Researcher: The target is the prolactin-inducible protein homolog from Sciuridae.

Target sequence: MRSLQLPFRAGPAALLLVLCLQLGFNKALENSRNVIDFDVDLPQRARANEEVTLKLKVQTELRECMVVKAHLQSNPQIEGSFNYKFTRCLCEDNPVTFFWDFQTNRTAKIAIVVDIINEKNICVEDISVTPNEANRYYTLRTLFIG

Starting minibinder: SPLQLVFEPGENGVRGADISEETWIEIFRLAVKNGISKMILYIDEMSDEEFFFVIMLLEDYPGIRAEFKRDN

The predicted pose of the binder on its target:
């Protein structure tokens, strides 16, 4: 009878190998953390001048807090509350959600923009960072009319 | 501020106020010609209209990763 079932007889070296693999895997996951994750809920189509809601949920995978300013841009330009800018404190495991209600009679390309800014009195005790990566993040959508 | 364009290893960046659409097109053409795949685009003097044009233009250059940063 041959004893070739190595994984079931875990010695000290096997335990160290498994621990090293777990540590390496966790380190790789930490090194790939996204500064900003977008979750956008916007219909692909609307009728002319039908009220539309854009819902934006923003998350960070960093172990930090950041002051974020969310705003929209479009071509052609959309009037009204579409142009409001919102400032929130964004921390790990505390995603923030933004809403814009608007209407348009023309198909539009929409940029959803999140800036990381230095603004006081947004995060508790002004505990926030500006990461060395980019300070502006965006994603694009098209709203078709008709 | 006047246009500053730096194409050096590890330091590919663009700064300037009121950079025209034609100039942005030339900047990205030069970047591709020189094999540049990562660029830092400084937003300090970039209007919303300019930013929108730049991100539309970037759709035509999928080999370029842009990082939008402030100087300070």
């Amino acid at each position: 009878m041959r004893s070739l079932q190595l994984p079931f007889r875990a010695g000290p070296a096997a335990l160290l190998l498994v621990l090293c693999l777990q540590l390496g895997f966790n380190k790789a996951l930490e090194n790939s953390r996204n500064v900003i994750d977008f979750d956008v809920d916007l219909p692909q189509r609307a009728r002319a001048n039908e009220e539309v809601t854009l819902k934006l949920k923003v998350q960070t995978e960093l172990r930090e807090c950041m002051v974020v300013k969310a705003h929209l841009q479009s071509n052609p330009q959309i009037e009204g509350s579409f142009n409001y800018k919102f400032t929130r404190c964004l921390c790990e495991d505390n995603p923030v959600t933004f809403f814009w209600d608007f209407q348009t009679n023309r198909t539009a390309k929409i940029a959803i923009v999140v800036d990381i800014i230095n603004e006081k009195n947004i995060c508790v005790e002004d505990i926030s960072v500006t990461p060395n990566e980019a300070n502006r993040y965006y994603t694009l959508r098209t709203l078709f009319i008709g | 501020s006047p246009l500053q364009l730096v194409f050096e290893p590890g330091e590919n960046g663009v700064r300037g106020a009121d950079i025209s659409e034609e100039t942005w097109i030339e900047i990205f053409r030069l970047a591709v010609k020189n094999g540049i795949s990562k660029m830092i685009l400084y937003i300090d003097e970039m209007s919303d209209e300019e930013f929108f044009f730049v991100i539309m233009l970037l759709e035509d250059y999928p080999g370029i990763r842009a990082e939008f940063k402030r100087d300070n």

Modeller: Every structure and every effect on binding here is computed, not measured.

Researcher: Does the binder with F68→D hold on to the target more tightly?

Modeller: Seemingly not; its predicted grip loosens greatly. F68, in the binder's fourth strand, pairs its backbone with target N135 and R136 and lays its ring against R136 and Y138. With aspartate, the binder cannot be placed reliably. A small, charged group is probably a poor substitute for that ring.

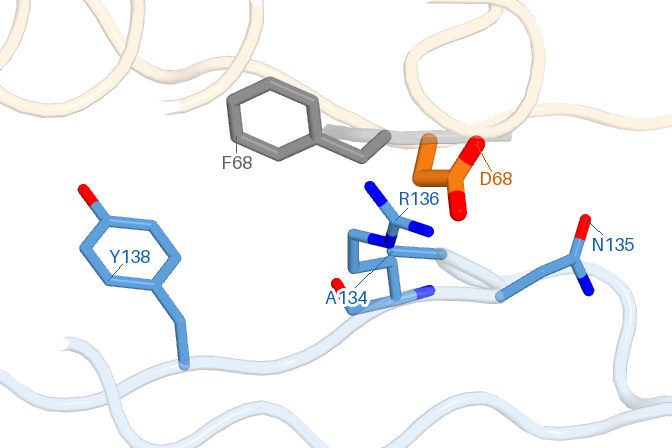
F68→D laid onto the earlier pose, with the old side chain gray, the new one orange, and target N135, R136 and Y138 blue. Throughout, dashed lines are the polar contacts of just the one model drawn; the text counts only contacts that most of the models share.

Researcher: Weaker or stronger: the binder with M56→E?

Modeller: Stronger, by prediction, so this becomes the incumbent. In the binder's second helix, methionine rests against target K109 and L140. Glutamate gives up L140 but forms a salt bridge with K109, and binder E59 gains one too. Acidic partners appear to suit that lysine.

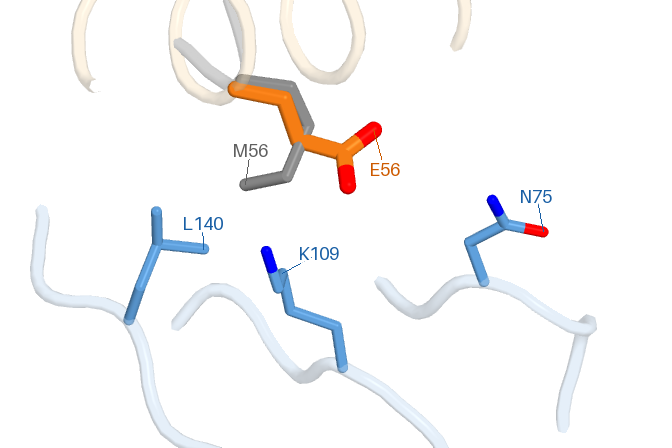
M56→E beside target N75, K109 and L140.

Researcher: Would K69→L likely compromise the binder's hold?

Modeller: Yes, the modelled hold weakens. The fourth-strand lysine hydrogen-bonds to the backbone of target N132 and touches E133 and A134; leucine keeps only A134. Binder R70 gains a salt bridge with target D115, but binder E67 now sits near the like-charged target E133.

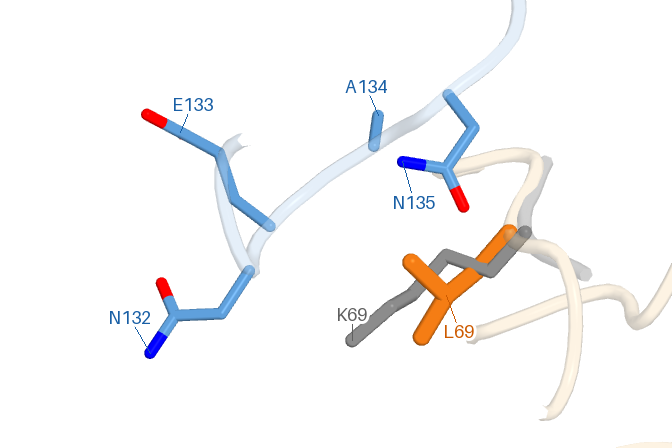
K69→L beside target N132, E133 and A134.

Researcher: Is E67→A expected to enhance or reduce affinity?

Modeller: It is expected to enhance it, and the edit is carried forward. This fourth-strand glutamate lies against target A134, whereas alanine only grazes E133 and A134, and the binder repositions. The benefit may come from removing a negative charge near target E133.

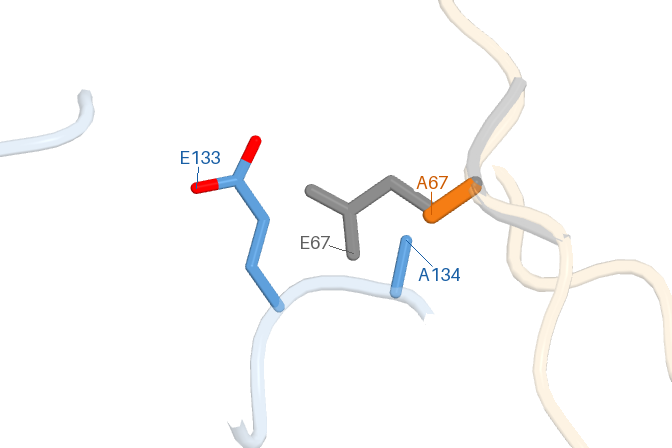
E67→A near target E133 and A134, with the old binder laid onto the new pose.

Researcher: Is binding impaired by K69→Y?

Modeller: No, predicted binding is about the same, and the incumbent keeps lysine. Tyrosine trades the hydrogen bond to target N132 for packing along the loop from N132 to N135. That may offset losses as the pose changes: binder F51 leaves target V113, and binder R70 loses its hydrogen bond to target I116.

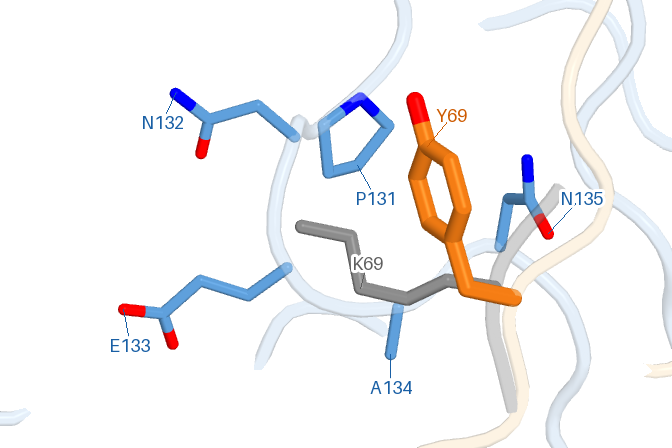
K69→Y beside target residues P131 to N135.

Researcher: Does the E59→R design grip the target more tightly?

Modeller: Seemingly not; the computed grip is far looser. In the second helix, arginine still touches target L140 but cannot replace glutamate's salt bridge with K109. The binder moves, and its E56 stops packing against that lysine. This again suggests the patch favors negative charge.

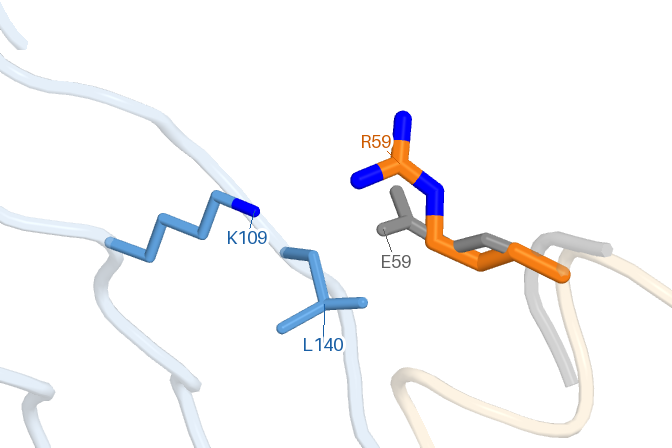
E59→R beside target K109 and L140.

Researcher: Is the binder weaker or stronger with E11→L?

Modeller: Stronger in the predictions, making it the new incumbent. Neither residue at this second-strand position keeps a consistent contact with the target. The pose adjusts, with binder D48 gaining a hydrogen bond to target Q73 while binder F51 loses target V113. The effect seems indirect, and the contacts do not settle its cause.

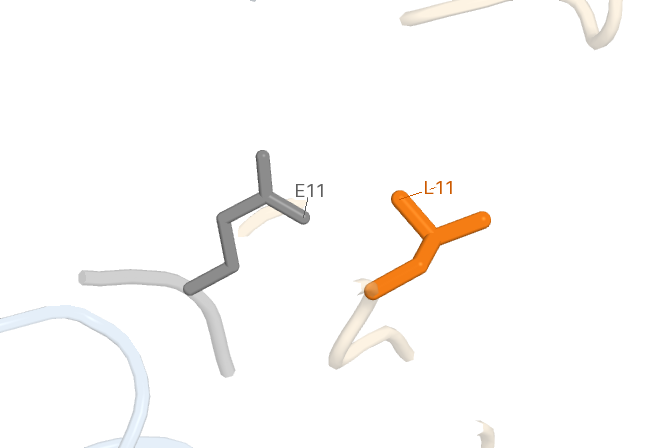
E11→L with the old binder laid onto the new pose and no target residue close enough to draw.

Researcher: Is F52→T likely to compromise the hold?

Modeller: Yes, severely, as modelled. From the second helix, F52 spreads across target Q73, S74, N75, K109 and A111. Threonine offers only a hydrogen bond to Q73, and binder E56 loses its salt bridge with target K109. A small polar group apparently cannot make up for the ring's broad coverage.

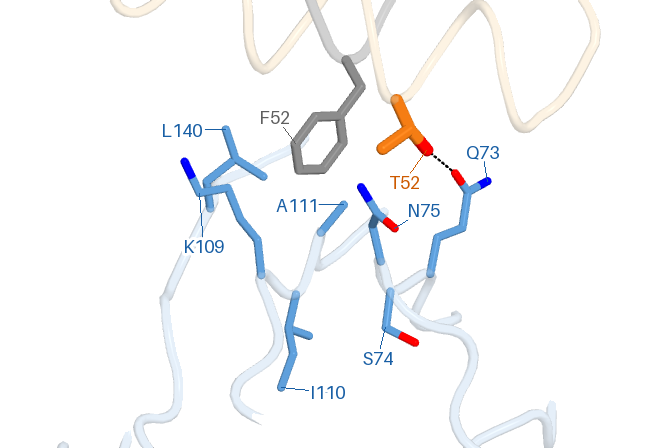
F52→T beside target Q73, S74, N75, K109 and A111.

Researcher: Should we expect K69→N to raise or lower affinity?

Modeller: It is expected to lower it. Asparagine keeps a hydrogen bond to the backbone of target N132, adds one to E133, and packs against E133 and A134 instead of N132. Hydrogen bonding therefore does not explain the ranking. Reach may matter, since lysine and tyrosine both fare better than the shorter leucine and asparagine.

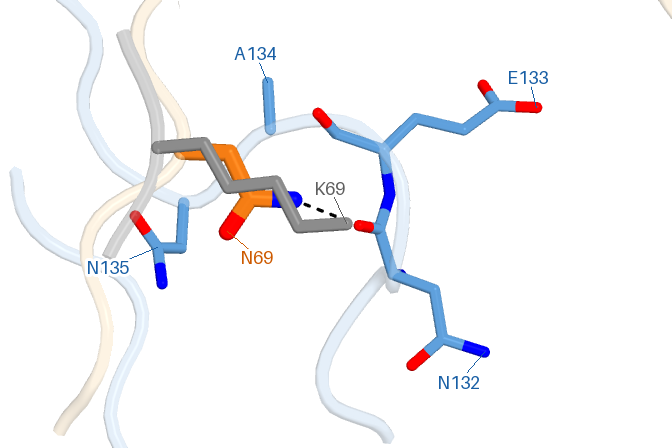
K69→N beside target N132, E133 and A134.

Researcher: Does D48→T impair binding?

Modeller: Yes, predicted binding is greatly impaired. The second-helix aspartate both touches and hydrogen-bonds to target Q73. Threonine stays in contact but loses the bond as the binder shifts. The carboxylate is probably the better partner for the glutamine's amide.

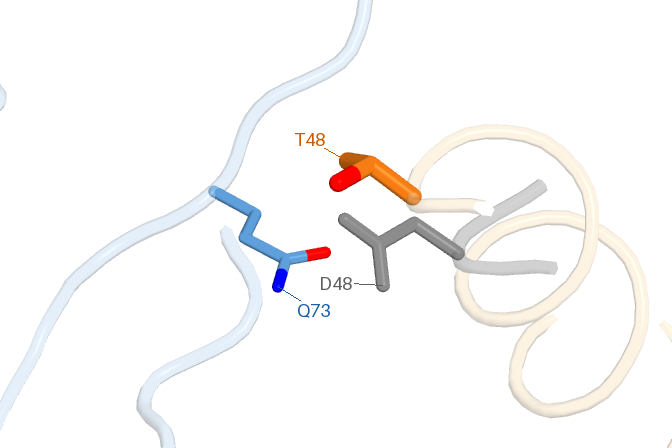
D48→T beside target Q73.

Researcher: Does the L5→Y design hold on more tightly?

Modeller: Seemingly not; its modelled grip slackens a great deal. L5, in the binder's first strand, only brushes target L15, and tyrosine finds no lasting contact. In the altered pose, binder F7 leaves target V18 and binder D48 loses its hydrogen bond to target Q73. The larger ring may disturb how the binder sits.

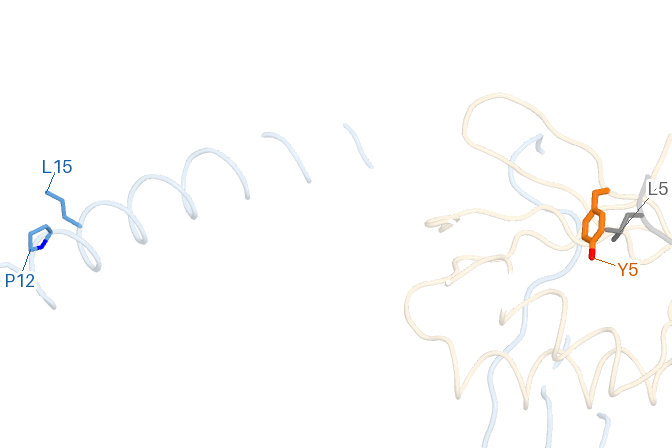
L5→Y near target P12 and L15.

Researcher: Weaker or stronger with F68→Y?

Modeller: Predicted to be weaker. Tyrosine preserves both the backbone pairing with target N135 and R136 and the packing against R136 and Y138, so the contacts do not explain the drop. It is milder than with aspartate, which suggests that a ring helps here and added polarity does not.

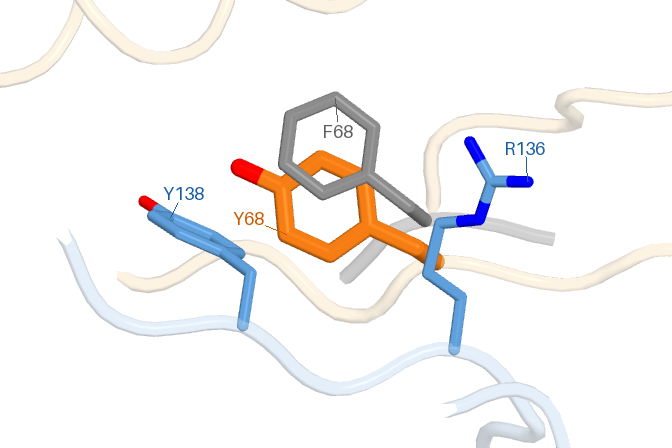
F68→Y beside target R136 and Y138.

Researcher: Would L5→E be likely to compromise the hold?

Modeller: Yes, a weaker hold is predicted. Glutamate loses the faint contact with target L15, and binder F7 again parts from target V18 as the pose moves. Both replacements at this position are more polar than leucine, so its role may be to support the binder's own packing.

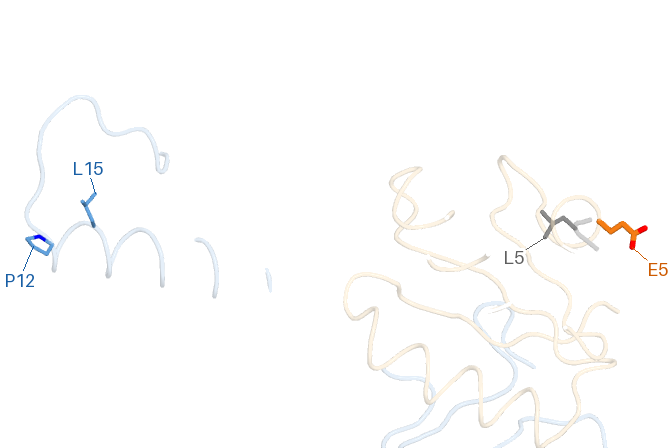
L5→E near target P12 and L15.

Researcher: Is R70→L expected to be affinity-enhancing or affinity-reducing?

Modeller: Expected to be strongly reducing. In the incumbent, this loop arginine forms a salt bridge with target D115, despite lying near the positive R136. Leucine retains the backbone hydrogen bond to target N135 and rests against that residue, but loses the bridge. A long, polar side chain seems better suited here.

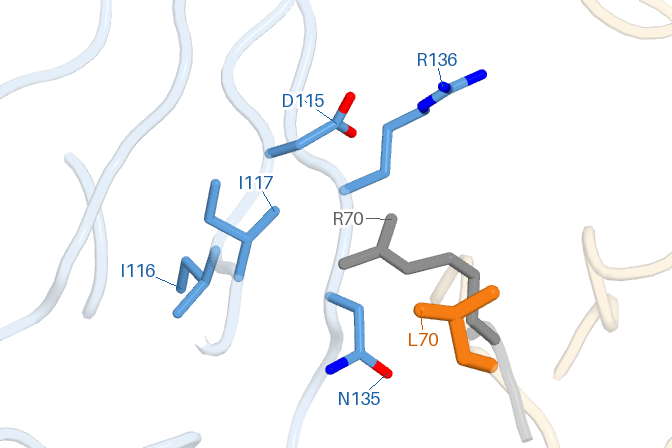
R70→L beside target D115, I116, N135 and R136.

Researcher: Is binding impaired by I36→Q?

Modeller: Yes, heavily, according to the prediction. Neither side chain in this binder loop steadily meets the target, yet the pose changes: binder F7 separates from target V18, and binder D48 loses its hydrogen bond to target Q73. Isoleucine may stabilize the binder's fold, though these contacts cannot show that.

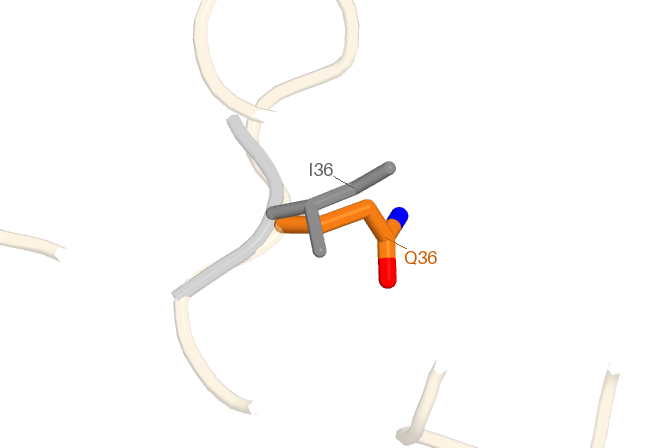
I36→Q with the old binder laid onto the new pose and no target residue near enough to draw.

Researcher: Does F52→V give a tighter grip?

Modeller: Seemingly not; the predicted grip is much looser. Of the target patch that phenylalanine covers, valine reaches only Q73. Binder D48 also loses its hydrogen bond to target Q73, and binder E56 its salt bridge with target K109. Taken with threonine, this suggests that hydrophobicity without the ring's size is insufficient.

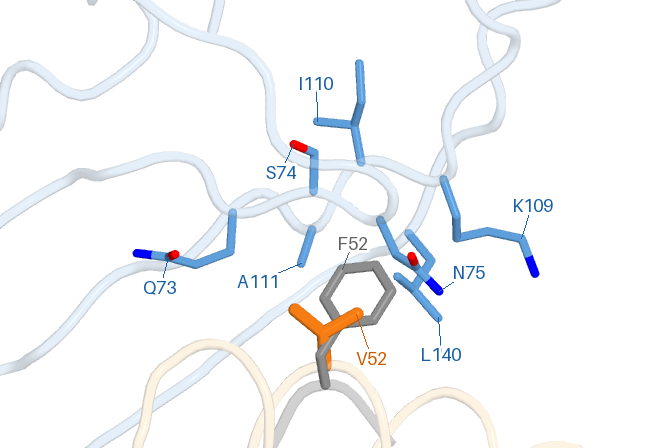
F52→V beside target Q73, S74, N75, K109 and A111.

Researcher: Weaker or stronger: the design with N12→L?

Modeller: Much stronger, as computed, and it becomes the incumbent. The second-strand asparagine touches target Q22, while leucine has no persistent target partner. As the binder resettles, its F51 regains target V113, its R70 moves away from the like-charged target R136, and its F7 leaves target V18. The gain is probably indirect, and it suggests that the F7 contact is dispensable.

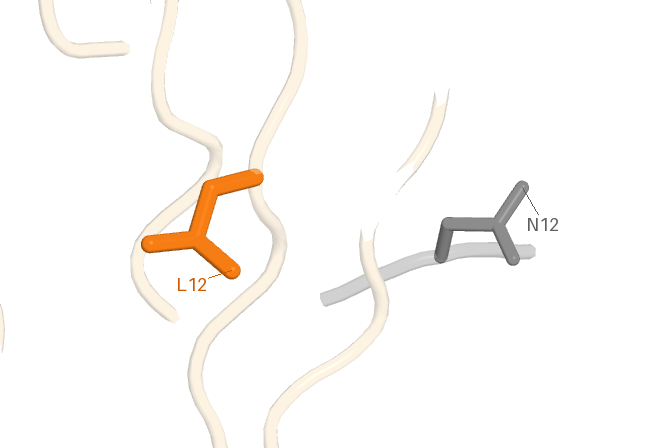
N12→L with the old binder laid onto the new pose and no target residue within drawing range.

Researcher: Which design is best overall?

Modeller: The one carrying E11→L/N12→L/M56→E/E67→A. It is predicted to bind far better than the start, with a confidently modelled interface.

Its sequence: SPLQLVFEPGLLGVRGADISEETWIEIFRLAVKNGISKMILYIDEMSDEEFFFVIELLEDYPGIRAAFKRDN

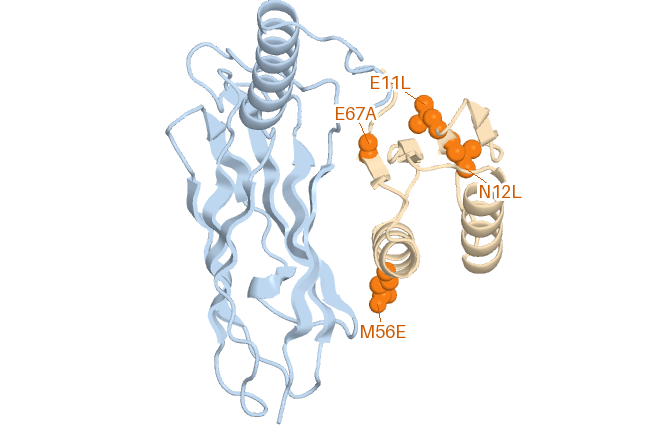
The whole final complex, with the target pale blue, the binder pale orange, and side chains that differ from the start as orange spheres.

Researcher: What does this target want from a binder?

Modeller: The predictions favor two anchoring regions. One is the binder's second helix, with a large ring at 52 covering target Q73 to N75, K109 and A111, aspartate at 48 beside target Q73, and glutamates at 56 and 59 pairing with target K109. Binder F51 and I55 add hydrophobic packing around target Y138, though no edit tests them.

The other is the fourth strand and the loop after it. Here the predictions favor phenylalanine at 68 against target R136 and Y138, a long side chain such as lysine or tyrosine at 69, arginine at 70 reaching toward target D115 or the I116 backbone, and alanine over glutamate at 67. Away from the main contacts, they prefer leucine at binder positions 5, 11 and 12 and isoleucine at 36.

They disfavor shrinking the binder's F52, making F68 more polar, reversing the charge at 59, putting threonine at 48, shortening 69 or 70, and placing polar side chains at those outlying hydrophobic positions.